Interviewer: A cysteine lies among the helices of this site, on a STAS domain-containing protein from Desulfonatronovibrio.

The target is: MANFEVSSDSTKAVMNLQGNLNVEHASELHRMILETLQKHEVVQIDMSNVESVDLTFLQLVCALYKEAVRGGKRLIFEPIPHRIVKKAEKMGFTEEYTGGYFWKGDVDA

The starting minibinder is: GDEEYDVIDDLLEAIQDFKNVDDEVNKVLAFKLSKAAKLIIELKEGKDKEEVKKKQEKLDEKAEKKFSKVFEKIRKKKEKS

What is our evidence?

Designer: Structures and outcomes alike come from prediction, with no binding measured. Each candidate is compared with the incumbent, the best design so far. Replaced residues are the binder's, and the partners they touch are the target's.

Interviewer: V7 rests against S27 and H30, while K32 has no steady partner. How is binding affected by V7L with K32F?

Designer: Positively, in the prediction, so this becomes the incumbent. The leucine also reaches A26, and the phenylalanine meets L55. Both plausibly bury more nonpolar surface, though their shares are unknown.

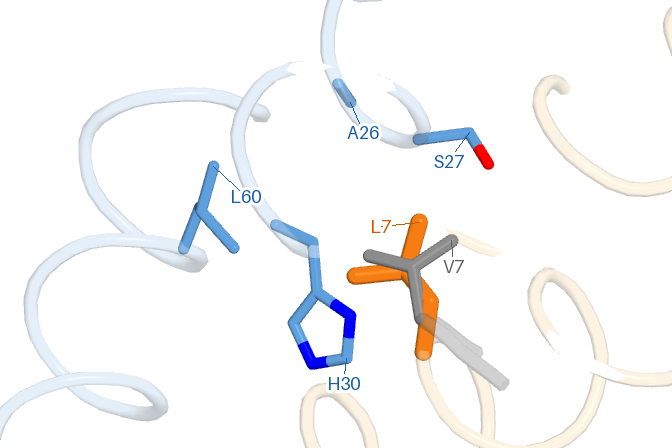
V7L near A26, S27 and H30, with the old side chain gray, the new orange and target residues blue. Each close-up shows one of several predicted models, with close polar atoms joined by dashes; only those that persist from model to model count as bonds in the text.

Interviewer: L39 and I40 both touch V23. Do L39W and I40L improve or spoil binding?

Designer: They are predicted to spoil it. The leucine keeps V23, but the tryptophan finds no partner, perhaps being too bulky there.

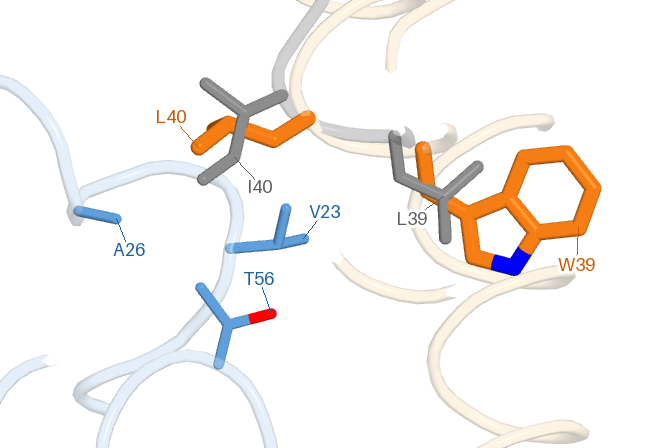
I40L and L39W near V23, A26 and T56.

Interviewer: A14 touches C62 and A63; V52 has no steady contact. Should A14L with V52I bind worse than the incumbent?

Designer: No, it should bind far better, and both are carried forward. The leucine sits against C62, the isoleucine reaches V23, and the binder's Y5 gains L34, E35 and a hydrogen bond to Q38. Larger nonpolar side chains probably fill spare room.

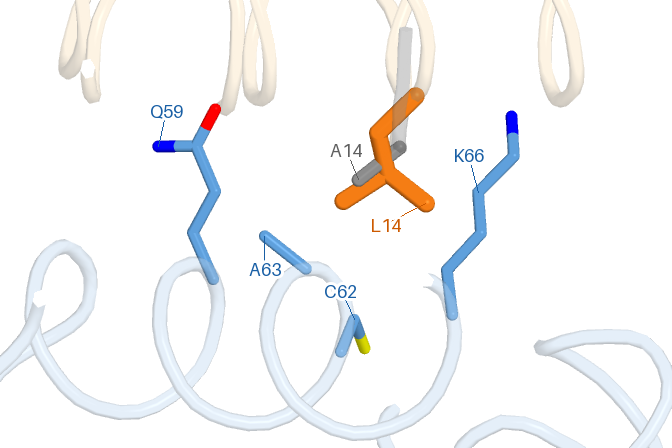
A14L near C62, A63 and K66.

Interviewer: L7 lies against A26, S27 and H30, and V25 against Y97. Is L7K with V25T neutral?

Designer: No, it is predicted to be highly detrimental. No reliable bound arrangement emerges, so the new contacts are unknown. Burying lysine's charge could be costly, but threonine also makes a nonpolar contact point polar.

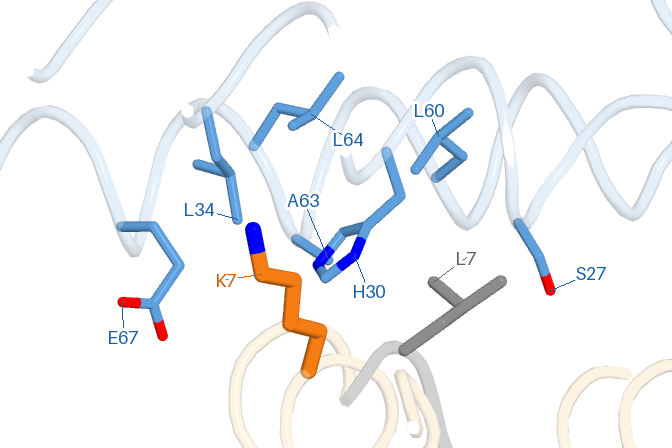
L7K laid onto the earlier design's pose, near S27, H30 and L60.

Interviewer: E13 forms salt bridges with K66 and R70, I15 grazes Q59, F18 touches T98, and F71 covers G92 and Y97. After E13Q, I15V, F18W and F71G, does binding go down?

Designer: Yes, predicted binding falls. The tryptophan adds C62, but the glutamine only brushes K66, and the valine and glycine touch nothing steadily. Glycine may both leave a gap and loosen the helix.

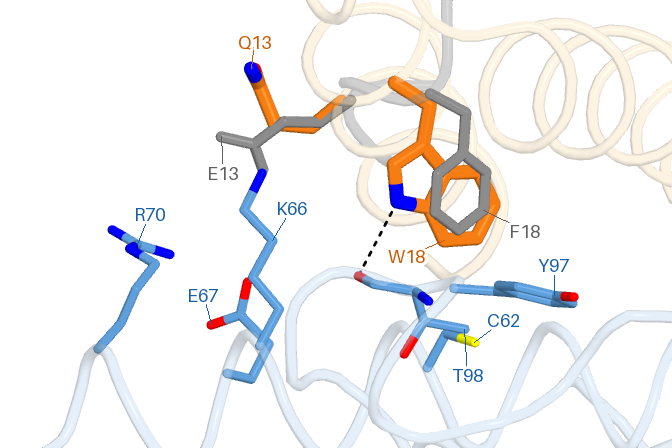
E13Q and F18W near C62, K66, R70 and T98.

Interviewer: D10 hydrogen-bonds to H30 beside the like-charged E67, and L11 touches Q59. How do D10H and L11S, with E13W and F71S at the sites just described, affect binding?

Designer: Negatively, in the model. The histidine keeps the H30 bond and adds A63, and the tryptophan spreads over K66, E67 and R70. But the serines only skim Q59 and Y97, so lost nonpolar bulk may outweigh those gains.

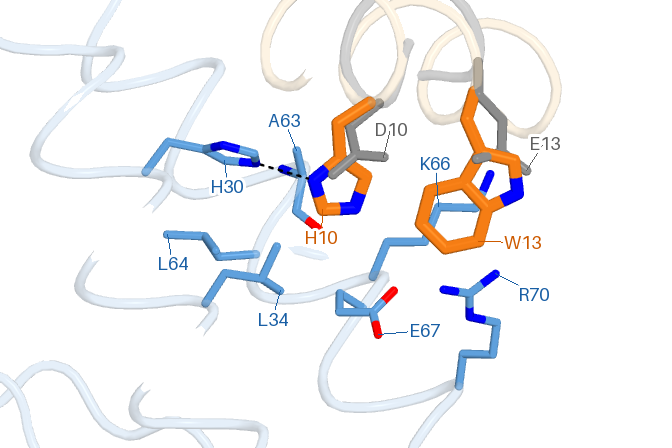
D10H and E13W near H30, A63, E67 and R70.

Interviewer: K49 grazes E24, while Q56 touches V23 and D54 and hydrogen-bonds to T56. Do K49H and Q56W help or harm?

Designer: They are predicted to harm binding greatly. The histidine loses E24, while the tryptophan adds L55 and bonds to D54 instead. Those contacts don't explain the drop, though crowding is possible.

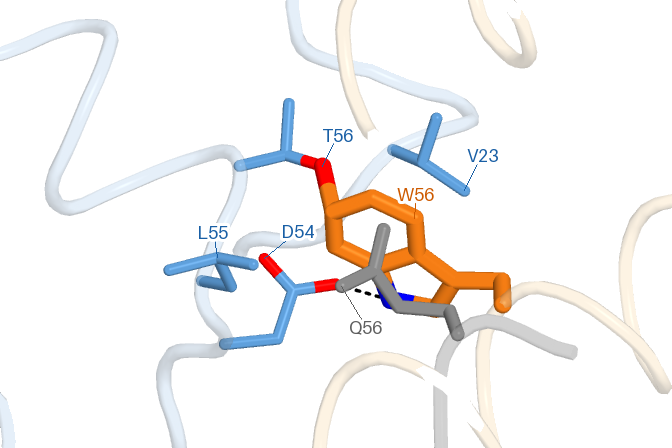
Q56W near V23, D54, L55 and T56.

Interviewer: L33 touches L55, Q59 and F93. Should L33F bind worse when combined with E13D at the salt bridges, F18W by T98 and K49H by E24?

Designer: Yes, it is expected to be worse. The phenylalanine trades L55 for C62, which the tryptophan also reaches. The aspartate keeps only R70, and the histidine still brushes E24. The two larger rings might compete for room.

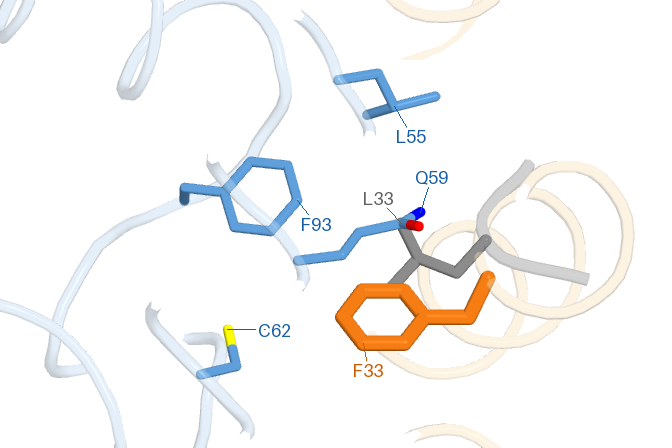
L33F near L55, Q59, C62 and F93.

Interviewer: A36 touches L55, and Q56 has its hydrogen bond to T56. Is A36G with Q56A neutral?

Designer: Yes, about neutral in the prediction, so the incumbent stays. The glycine skims T56 and Q59, and the alanine keeps only V23. The hydrogen bond seems dispensable, although new salt bridges elsewhere may compensate.

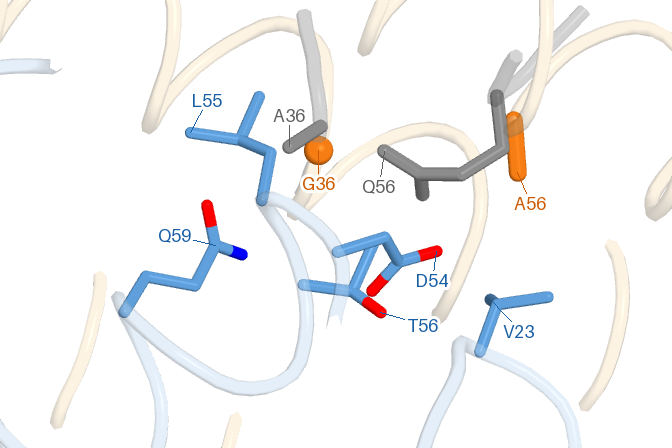
Q56A and A36G near V23, L55, T56 and Q59.

Interviewer: F67 lies on M91 and G92. Does binding drop when F67L accompanies L33F, beside L55, Q59 and F93?

Designer: No, predicted binding stays about level. The leucine retains M91, and the phenylalanine keeps Q59 and F93, adding a backbone hydrogen bond to Q59. Both positions seem to accept another large hydrophobic residue.

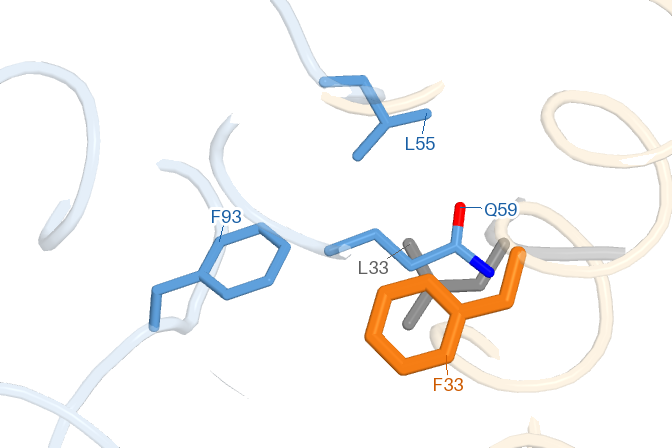
L33F near L55, Q59 and F93.

Interviewer: D17 forms a salt bridge with K66, and F32 now only grazes L55. How do D17F and F32V affect binding?

Designer: Very negatively, the model says. The new ring touches K66 and Y101, and the valine meets L55. Losing the charge pair may be costly, though valine is also smaller and less suited to a helix.

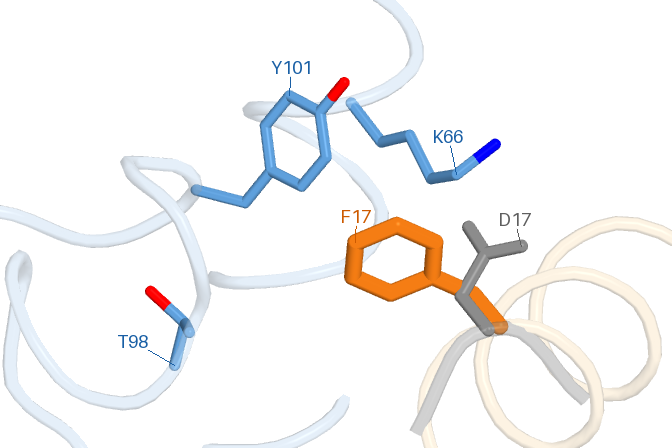
D17F near K66, T98 and Y101.

Interviewer: A37 brushes Q59, and E64 touches M91. Do A37E and E64W improve or spoil things?

Designer: They are expected to spoil binding badly. The new glutamate has no partner, and the tryptophan lies against K90 instead of M91. An unpaired charge near the interface could be responsible, as could the ring's bulk.

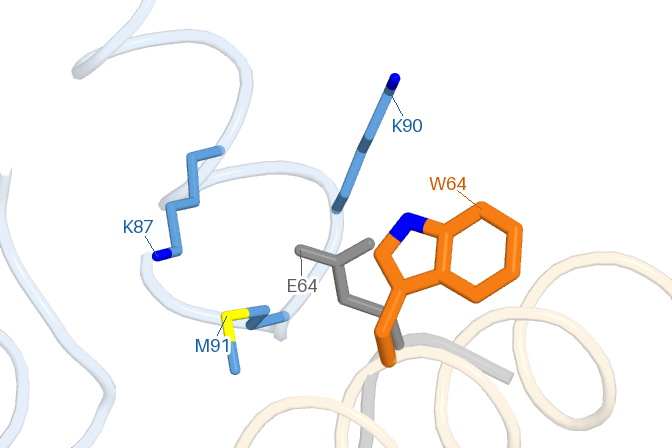
E64W near K87, K90 and M91.

Interviewer: E13 bridges to K66 and R70 but sits near the like-charged E67, and L39 now just skims V23. Should E13M with L39F bind worse?

Designer: No, it should bind about the same. The methionine makes no steady contact, and the phenylalanine still skims V23. Relief from E67's repulsion may offset the lost salt bridges.

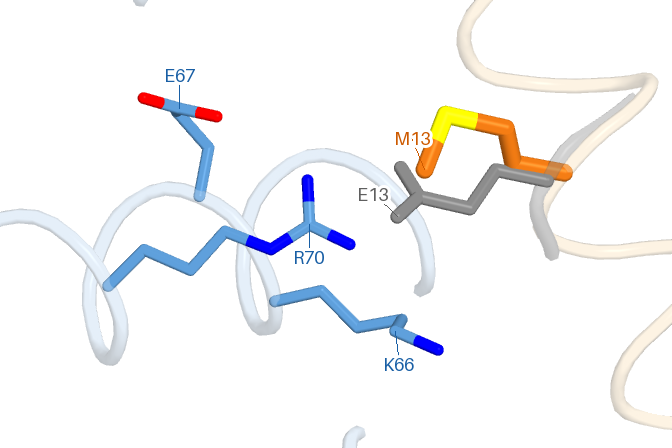
E13M near K66, E67 and R70.

Interviewer: D6 grazes H30, F18 touches T98, I40 touches T56, and F67 covers M91 and G92. Is combining D6S, F18K, I40V and F67Y neutral?

Designer: No, the predicted loss is large. The serine and tyrosine keep the old contacts, but the lysine has none, the valine makes only glancing ones, and the binder's Y5 loses its hold. Putting a charge in place of a nonpolar ring is one plausible cause.

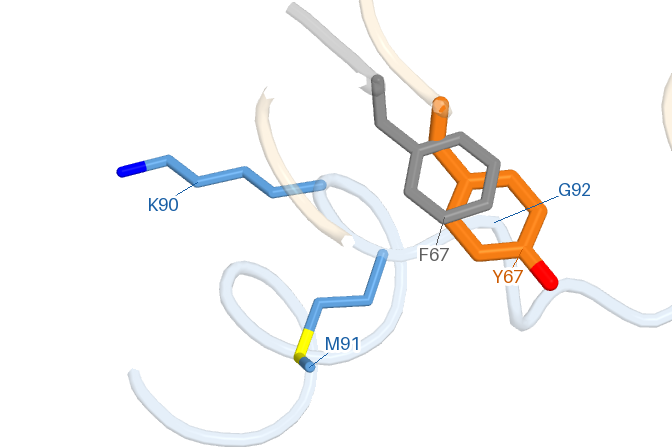
F67Y near K90, M91 and G92.

Interviewer: L29 rests on G92 and F93, and E64 on M91. Does binding go down after L29V and E64A?

Designer: Yes, it does in the prediction. The valine loses both partners, and the alanine only brushes K90. Both seem too short to cover this patch.

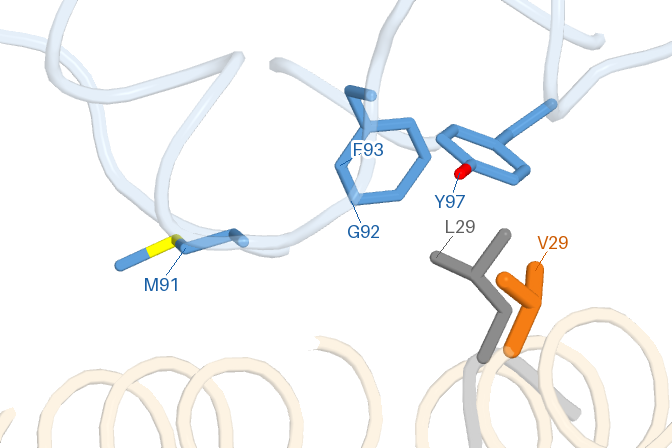
L29V near M91, G92 and F93.

Interviewer: L39 grazes V23. D60 touches D54, L55 and M91, bonds to L55's backbone and pairs with K87. How do L39E and D60N affect binding?

Designer: Negatively, as modelled. The glutamate still grazes V23, and the asparagine keeps everything except the K87 salt bridge. That suggests the charge matters, although glutamate beside nonpolar V23 may also cost something.

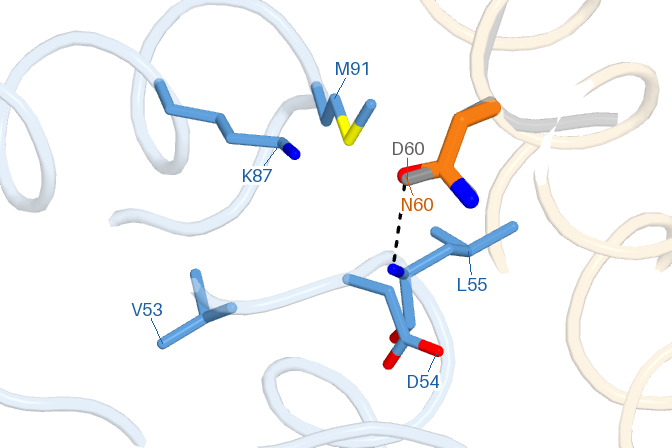
D60N near D54, L55, K87 and M91.

Interviewer: Y5 holds L34, E35 and Q38; L7 touches A26, S27 and H30; E13 pairs with K66 and R70; F18 meets T98. Do Y5G, L7F, E13R and F18N help or harm?

Designer: They are predicted to harm binding. The phenylalanine adds T56 and L60, and the arginine pairs with E67, but the glycine and asparagine make no steady contacts. Losing those aromatic side chains probably outweighs the gains.

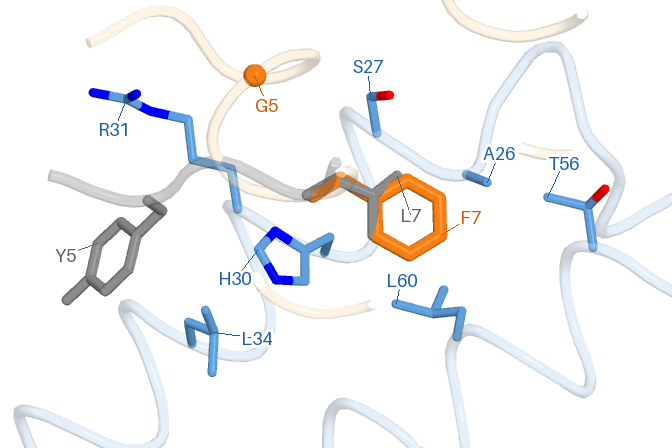
L7F and Y5G near H30, L34, T56 and L60.

Interviewer: L11 touches Q59, E13 has its salt bridges, L29 lies on G92 and F93, and F71 on G92 and Y97. Should L11F, E13R, L29M and F71L together bind worse?

Designer: No, they should bind better, giving a new incumbent. The phenylalanine spans T56, Q59, L60 and A63, and the arginine pairs with E67, though near the like-charged R70. The methionine keeps both partners, and the leucine keeps Y97. Fuller packing at position 11 is an appealing explanation, but no candidate isolates it.

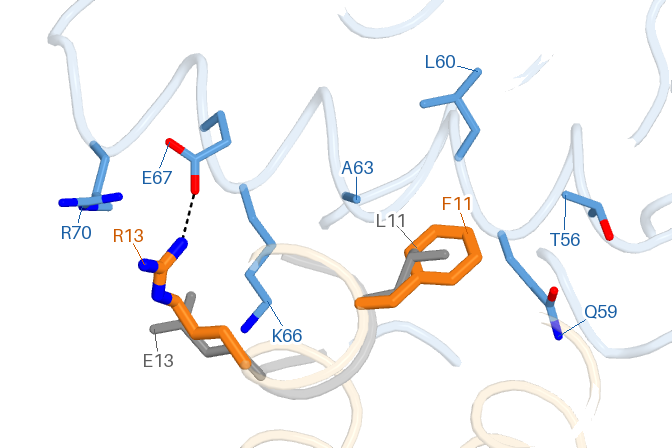
L11F and E13R near Q59, L60, A63 and E67.

Interviewer: L33 now touches Q59, and I40 grazes V23, S27 and T56. Is L33T with I40V neutral?

Designer: No, predicted binding is far worse. The threonine adds a hydrogen bond to Q59, and the valine keeps the same light contacts. The contacts don't explain it, but smaller side chains might weaken the binder's own core.

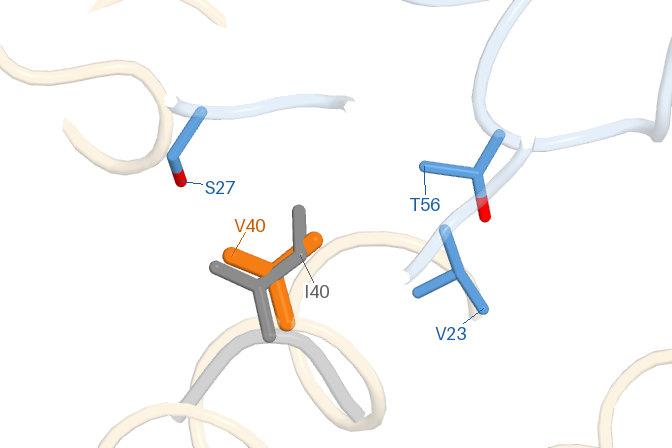
I40V near V23, S27 and T56.

Interviewer: Which design is best overall?

Designer: The one carrying V7L, L11F, E13R, A14L, L29M, K32F, V52I and F71L. It has a confidently modelled interface and is predicted to bind far better than the start.

Its sequence is: GDEEYDLIDDFLRLIQDFKNVDDEVNKVMAFFLSKAAKLIIELKEGKDKEEIKKKQEKLDEKAEKKFSKVLEKIRKKKEKS

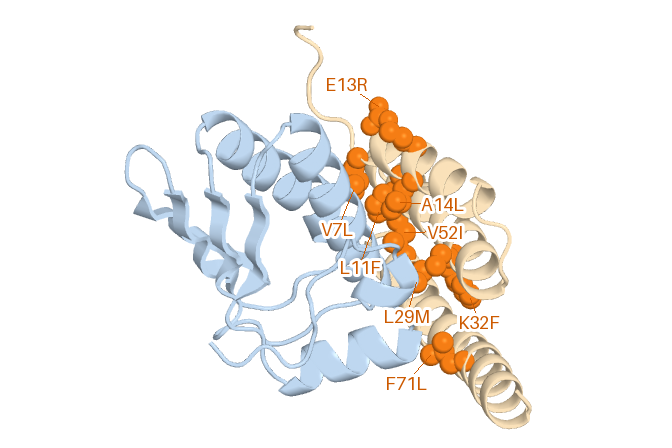
The final complex, with the target pale blue, the binder pale orange and side chains that differ from the start as orange spheres.

Interviewer: What does this target want from a binder?

Designer: The predictions favor broad nonpolar coverage, though replacements came in groups, so individual assignments are inferences. On the binder's first helix, that means leucine at 7 against A26 and H30, phenylalanine at 11 over Q59 and L60, and L14 and F18 around C62. The binder's Y5 extends the interface to L34 and Q38. Large hydrophobic residues at 29, 32, 33, 67 and 71 cover L55, Q59 and the stretch from M91 to Y97.

They also favor keeping the binder's D17 and D60 paired with the target's K66 and K87, while position 13 appears flexible about charge. They disfavor lysine at 7 or 18, small or polar residues in the hydrophobic positions, and tryptophan at 39, 56 or 64, even where it adds contacts.